Mutating a minibinder against a tail fiber protein

Target, tail fiber protein: MSKSNTYENDLMLFTFNATAISGIGGNLFISLHSADVGEDGNQTTSEISYTGYSRVSIPRDNTGWTVVGNNAVNAAQILFGNCTGGTATATHWAIGTSSTGAGKVLYKGALNSSLAISLNIQPIIGANALSISED

Starting minibinder: QKKKEYPMQIRLNLSEKDSKRKIRRVVRKVIRDNKKAFKKYEKDPEKLFREVLRDLKKNRGSPYFYGV

Here is the predicted structure of the unmutated complex.
């Protein structure tokens, strides 16, 4: 997994210039993608689409995420919408700032393997399964 | 040491009221389209079908069949 260039710059400005990080509200939004979003991509870059798909909102607090040391995991399962039409193949995930549209990607990474989504498939990331580490 | 990413999971959105023919079709398609994730069912798709039927009868308190 990795951070976007925009978020890396935010962190440098916050750390060394005491500039508050803007654009991150009370929720984070998990999206699925058919390719790596890239260092300069946003949450629409290669984002999948199927009938029923939407990003999943997770509170940006300790009810949404368990942080221990340099690691964060989703505290509860992440339930994407059931597919009621169309198809998609997810290969990557992103965590960003917006429920729709470009937003700001904070973290991104590969899924362990691709997932083909079609009618009657509901994608799920299990509790504690989305792990983000700083090293 | 890098932490291993956990696989995604799926729920098959089916009900007891769906026909066995439909349930089999969904089961076989998900195995065919996701062969790596469903490798243990590749030679015996009826095993996954029976597991789905069992879980549907149990009022689906247990949520998920298989992850990738």
């Amino acid at each position: 997994m990795s951070k976007s260039n925009t978020y890396e710059n935010d962190l440098m400005l916050f750390t060394f210039n005491a500039t508050a990080i803007s654009g991150i509200g009370g929720n984070l939004f998990i999206s699925l993608h058919s390719a790596d979003v890239g260092e300069d991509g946003n949450q629409t870059t290669s984002e999948i689409s199927y009938t029923g798909y939407s990003r999943v909102s997770i509170p940006r607090d300790n009810t949404g995420w368990t942080v221990v040391g340099n690691n964060a995991v989703n505290a509860a399962q992440i339930l994407f919408g059931n597919c009621t039409g169309g198809t998609a193949t997810a290969t990557h995930w992103a965590i960003g700032t917006s429920s729709t549209g470009a937003g700001k990607v904070l973290y991104k990474g590969a899924l362990n393997s691709s997932l083909a989504i079609s009618l009657n498939i509901q994608p799920i990331i299990g509790a504690n399964a989305l792990s983000i580490s700083e090293d | 040491q890098k932490k291993k990413e956990y696989p995604m999971q799926i729920r098959l959105n089916l009900s007891e009221k769906d026909s066995k023919r439909k349930i089999r079709r969904v089961v076989r398609k998900v195995i065919r389209d996701n062969k790596k994730a469903f490798k243990k069912y590749e030679k015996d798709p009826e095993k996954l079908f029976r597991e789905v039927l069992r879980d549907l009868k149990k009022n689906r308190g247990s949520p998920y069949f298989y992850g990738v």

All structures and binding outcomes described here were predicted by computation, not measured.

1. The starting design served as the first parent and received K3R/E5D/I10L. Binder K3 had no steady contact, E5 grazed target N112, and I10, on the binder's strand, lay against target L115 and I121. This set was predicted to match the parent and was not kept. R3 grazed target N128, D5 had no steady contact, and L10 kept the same partners, although the pose shifted and binder R11 gained a hydrogen bond to target Q122. Leucine probably covered this hydrophobic patch much as isoleucine had.

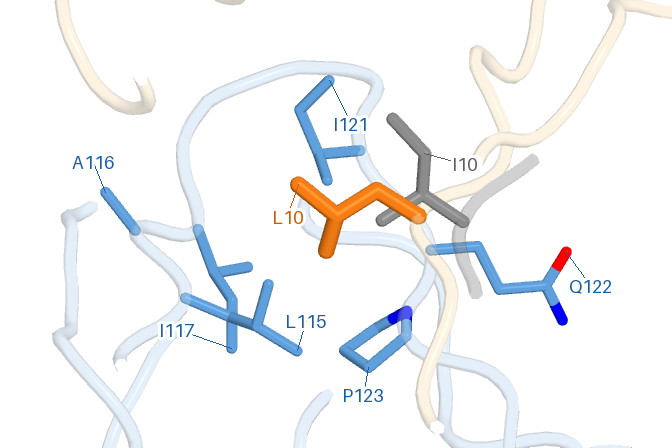
I10L near target L115, I121 and P123, with the old side chain gray, the new one orange and target residues blue. In every panel, a dashed line is a polar contact in that particular model; the description keeps to bonds found in a majority of the models.

2. K22L changed a lysine in the binder's first helix that only brushed target N120. Swapped into the parent, it did not alter predicted binding and was set aside. Leucine also just brushed N120, apparently too peripheral to bury much surface. Elsewhere, binder P7 gained contact with target N112, while binder M8 lost target L115.

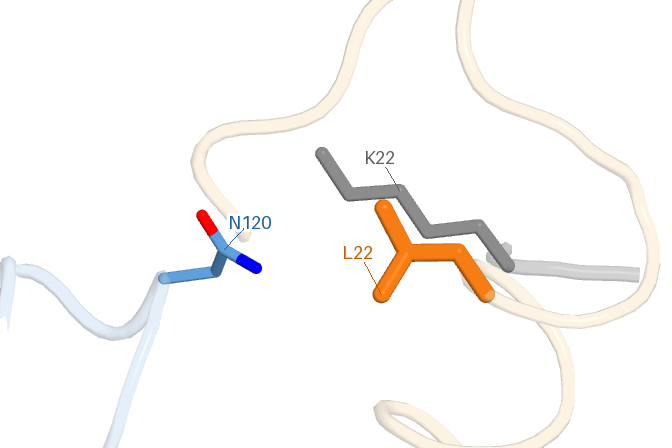
K22L beside target N120.

3. N13Y replaced a loop asparagine that rested on target N82 and N120 and shared a backbone hydrogen bond with N120. The mutant was expected to bind about as the parent did and was not retained. Tyrosine kept those contacts and reached target Q122, to which binder R11 gained a hydrogen bond. The backbone pairing, available to either residue, may have mattered more than the added ring.

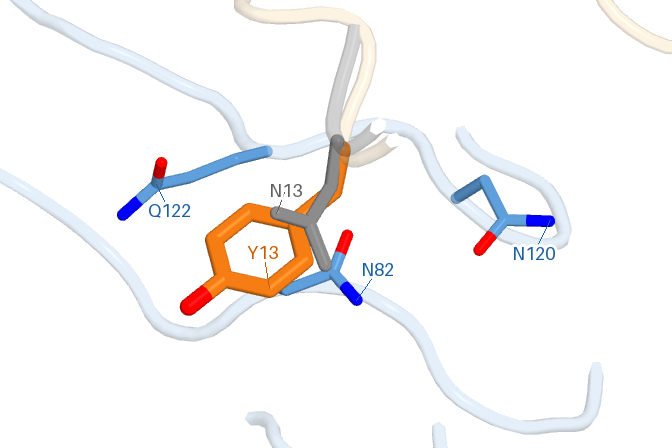
N13Y with target N82, N120 and Q122.

4. E5H/R11K/Y64Q altered the glutamate grazing target N112, a strand arginine lying against target Q122 and paired with its backbone, and a loop tyrosine on target I124. The set stood level with the parent in the prediction, so the parent stayed. Each new residue reproduced the old contacts. Lysine probably substituted easily because it is also long and positively charged, and the backbone bond did not require arginine.

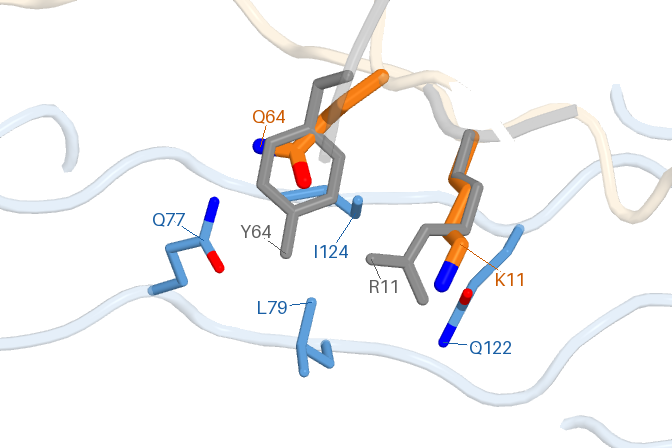
R11K and Y64Q with target Q77, L79, Q122 and I124.

5. Next came Y6F/L12V/D33G. Binder Y6 sat on target A129, L12 lightly touched target N120 and I121, and D33 skimmed target A116 and S118. Introduced together, the mutations impaired predicted binding and were dropped. F6 added target L130, V12 kept its light contacts, G33 skimmed only A116, and binder R11 and N13 gained hydrogen bonds to target Q122. These contacts did not explain the loss. Glycine may have destabilized the first helix, but no mutation was isolated.

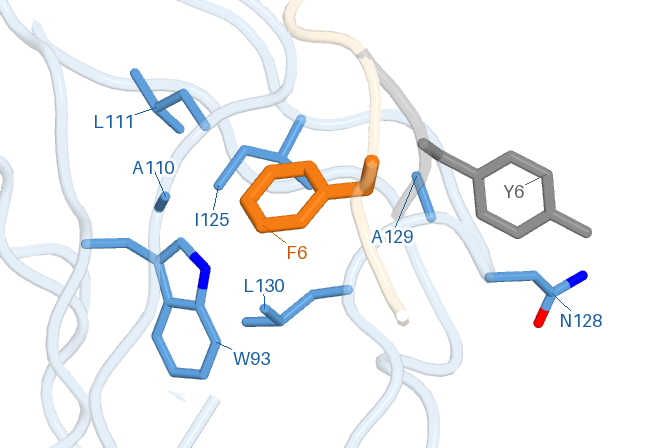
Y6F among target residues including W93, A129 and L130.

6. Q9V changed a strand glutamine that leaned on target I124 and hydrogen-bonded to it backbone to backbone. The mutant was predicted to bind like the parent and was not carried forward. Valine preserved both interactions, while binder F65 gained contact with I124 and binder R11 a hydrogen bond to target Q122. Valine suits strands, which probably helped it fit.

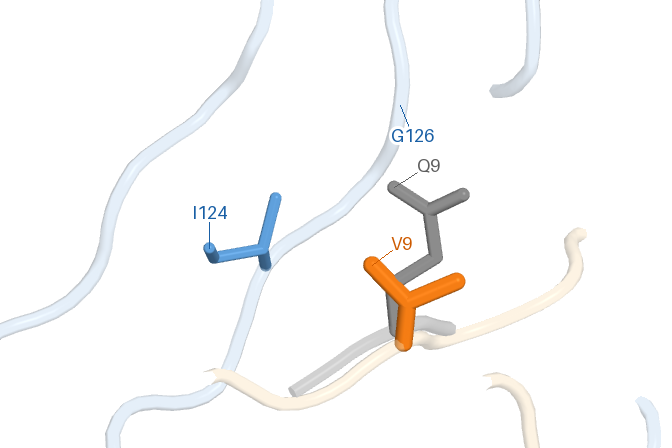
Q9V with target I124 and G126.

7. K17N/K35R/Y64S replaced two loop lysines without steady target contacts and the tyrosine resting on target I124. In computed standing the set matched the parent, which was retained. None of the new residues engaged the target steadily, suggesting that the tyrosine's contact was dispensable.

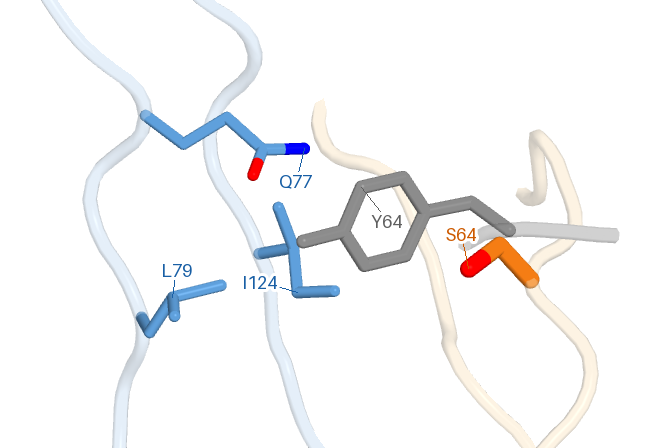
Y64S with target Q77, L79 and I124.

8. N34H altered the loop after the first helix, where asparagine touched target A116 and hydrogen-bonded to its backbone. Swapped into the parent, it greatly boosted predicted binding, and this variant became the new parent. Histidine kept both interactions and also reached target L115. The pose shifted: binder P7 paired with the backbone of target G126, and binder M8 gained target N112 and S113 while losing P123. Binder I10 left target L115. The imidazole ring probably suited this spot by offering both a hydrogen-bonding nitrogen and a flat face for the leucine, and the extended backbone pairing may have added to the gain.

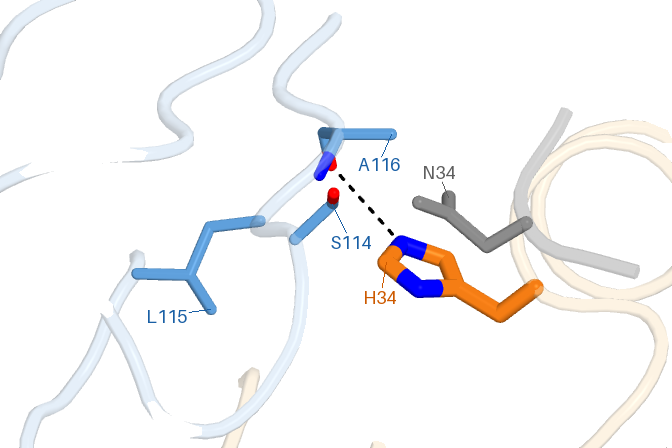
N34H with target S114, L115 and A116.

9. Q9M/E42R/Y66F was made on the H34 parent. Binder Q9 paired with and leaned on target I124, whereas E42, in the second helix, and Y66, in the final loop, had no steady contact. The mutant was expected to bind less avidly than the parent and was discarded. M9 retained the glutamine's interactions and the other two positions remained unengaged, so the contacts offered no explanation.

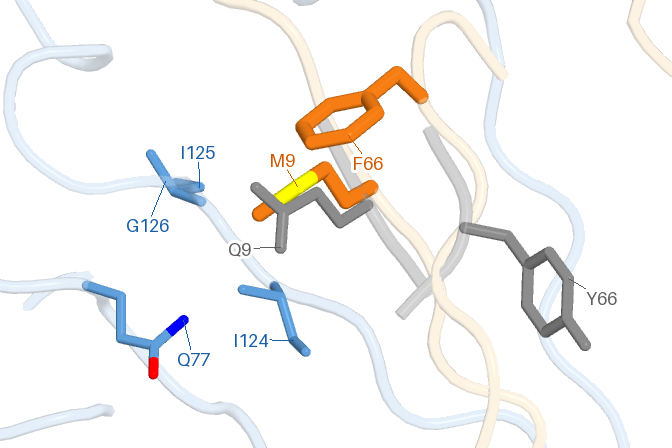
Q9M and Y66F with target Q77, I124, I125 and G126.

10. Q9M/F65I/Y66F changed two binder residues that touched target I124, Q9 and F65, along with the unengaged Y66. The set was predicted to equal the parent and was not adopted. M9 now reached target Q77 as well as I124, I65 stayed on I124, and F66 made no steady contact. Binder N13 lost its packing against target N120, which may have offset the methionine's longer reach.

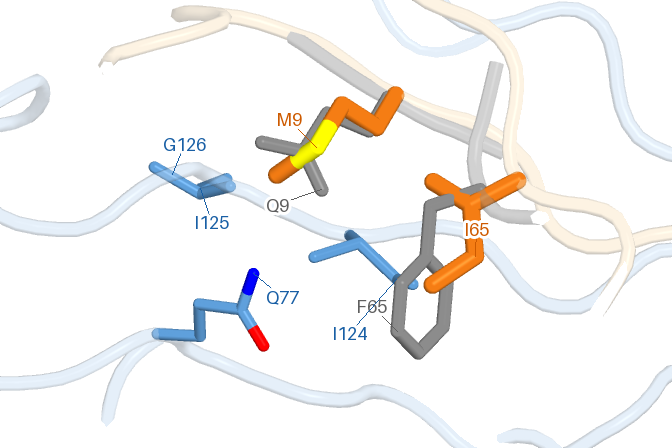
Q9M and F65I with target Q77, I124, I125 and G126.

11. Y64R replaced a tyrosine that, in this parent, no longer touched the target steadily. On its own, the mutation left predicted binding about the same and was not kept. Arginine found no steady partner either, consistent with a position outside the interface.

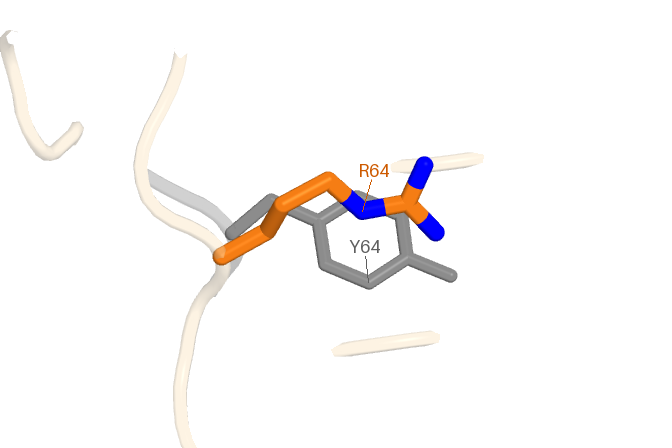
Y64R, with no target residue near enough to draw.

12. F65I alone exchanged the phenylalanine lying against target I124. The mutant was expected to bind as the parent did, and the parent stood. Isoleucine held the same contact, although binder N13 again lost its packing on target N120. An aliphatic side chain apparently served as well as an aromatic one against I124.

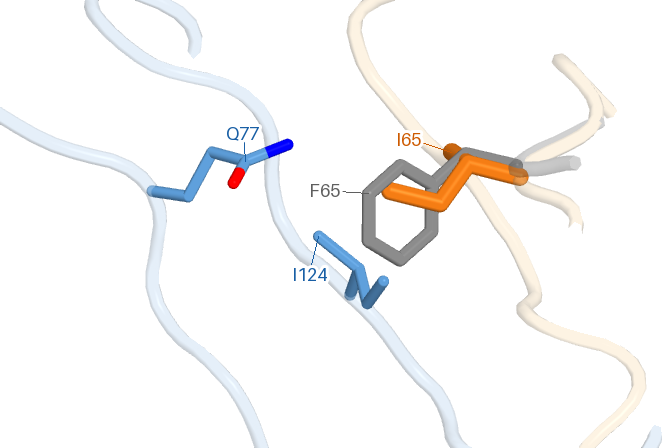
F65I beside target Q77 and I124.

13. E42R reversed the charge of a second-helix residue with no steady target contact. Its predicted standing was level with the parent, and it was left behind. R42 was equally unengaged. This suggested that the loss in variant 9 came from Q9M, Y66F or the combination rather than from the charge reversal alone.

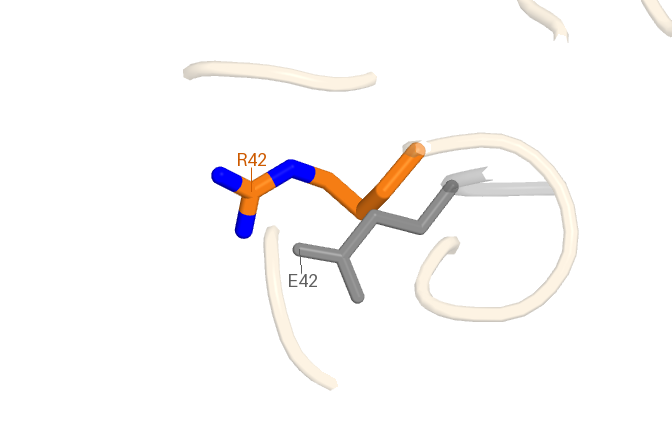
E42R, with no target residue close enough to show.

14. In I10S/R11H/H34I, the original isoleucine lay on target I121, the arginine packed against and hydrogen-bonded to target Q122, and the histidine held target L115 and A116. Placed in the parent, these mutations severely impaired predicted binding and were rejected. No reliable pose emerged, so new contacts could not be assigned. Serine plausibly gave up hydrophobic packing and isoleucine lacked histidine's polar ring, but the blame could not be divided among the three mutations.

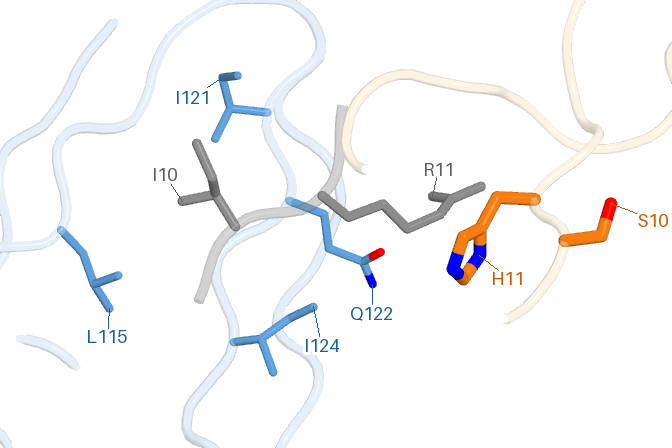
I10S and R11H laid onto the parent's pose, with target L115, I121, Q122 and I124.

15. R11L/L14P/H34E changed the same arginine and histidine, plus a loop leucine resting on target N120. The mutant was predicted to bind far less avidly than the parent and was dropped. Its placement on the target was too uncertain to interpret. Proline may have distorted the backbone just beyond the strand, or glutamate may have suited target L115 poorly. Variant 14 had also removed both R11 and H34, so their separate contributions remained unresolved.

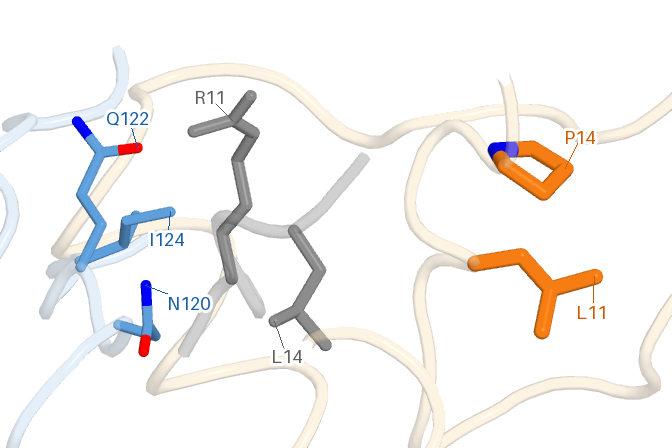
R11L and L14P laid onto the parent's pose, with target N120, Q122 and I124.

16. Q9M/Y64R/F65I combined mutations at binder Q9 and F65, both against target I124, with one at the unengaged Y64. The set was predicted to outperform the parent and became the new parent. M9 kept its backbone bond and packed against target Q77 and I124, I65 stayed on I124, and R64 had no steady contact. Binder R11 lost its packing on target Q122 but kept its hydrogen bonds. Flexible methionine and branched isoleucine may have fitted well together around I124, yet variant 10 had those same contacts without a gain, and Y64R and F65I had each been neutral alone. The benefit seemed to belong to the combination, and the contacts did not fully explain it.

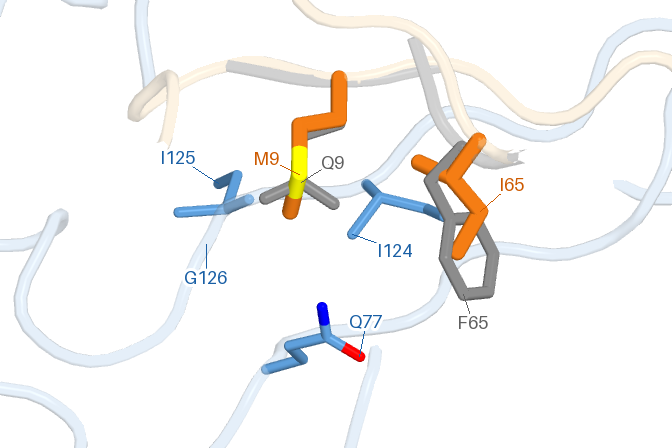
Q9M and F65I alongside target Q77, I124, I125 and G126.

17. I10L/V26T/D33N was made on that parent, where binder I10 touched target I121, and helix residues V26 and D33 touched target N120 and A116, respectively. Swapped in, the mutations weakened predicted binding and were not kept. L10 and N33 held their partners, but T26 only grazed target N120 and I121. Binder N13 lost a hydrogen bond from its backbone to N120, and binder K29 lost its packing on target S118. Since I10L had been tolerated in variant 1, looser seating of the helix was a plausible cause, though neither helix mutation was tested alone.

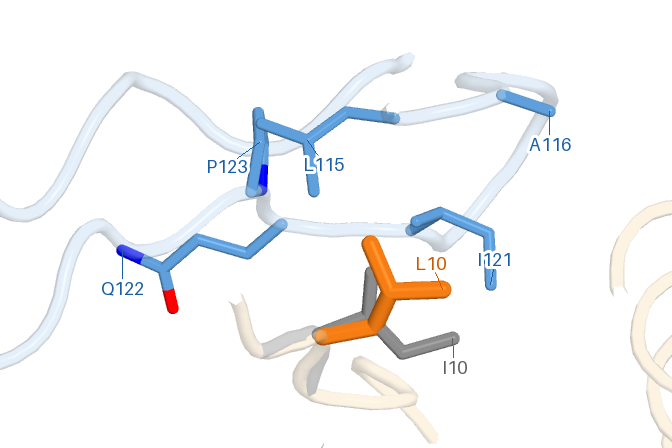
I10L with target L115, A116, I121, Q122 and P123.

The best design overall was variant 16, which carried Q9M/N34H/Y64R/F65I relative to the start. It was predicted to bind far better than the starting design, with a confidently modelled interface.

Final minibinder: QKKKEYPMMIRLNLSEKDSKRKIRRVVRKVIRDHKKAFKKYEKDPEKLFREVLRDLKKNRGSPRIYGV

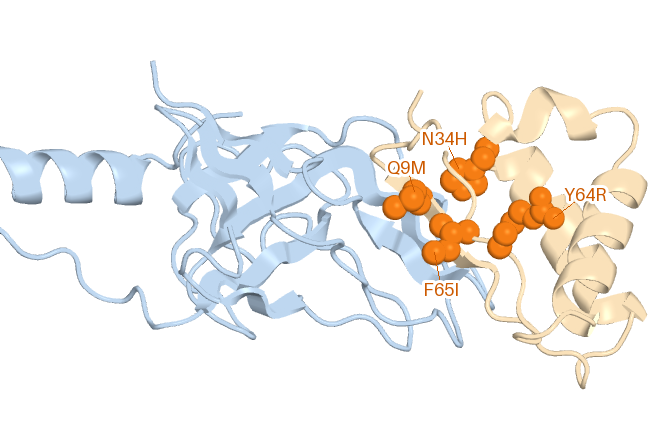
The final complex, with the target pale blue, the binder pale orange and side chains that differ from the start as orange spheres.

The predictions favored a binder that paired its backbone along the target's edge, with binder positions 7, 9, 11 and 13 bonded to target G126, I124, Q122 and N120. Hydrophobic side chains accompanied that pairing: binder M8, never mutated, lay against target L111, L115 and I125, and an aliphatic residue at position 10 covered target I121. Position 11 accepted arginine or lysine, and position 13 asparagine or tyrosine. The clearest preference was histidine at binder position 34, packing on target L115 while hydrogen-bonding to the backbone of A116. Binder M9 and I65 around target I124 were favored in combination with R64, whereas single changes at peripheral positions 22, 42 and 64 made little difference.

The predictions disfavored variants that replaced R11 and H34 together while putting serine at 10 or proline at 14. Less strongly, they disfavored sets that put glycine at 33, or threonine at 26 with asparagine at 33, in the helix facing the target, as well as Q9M/E42R/Y66F. All of these cautions came from combined mutations, so they applied more firmly to the sets than to any single residue.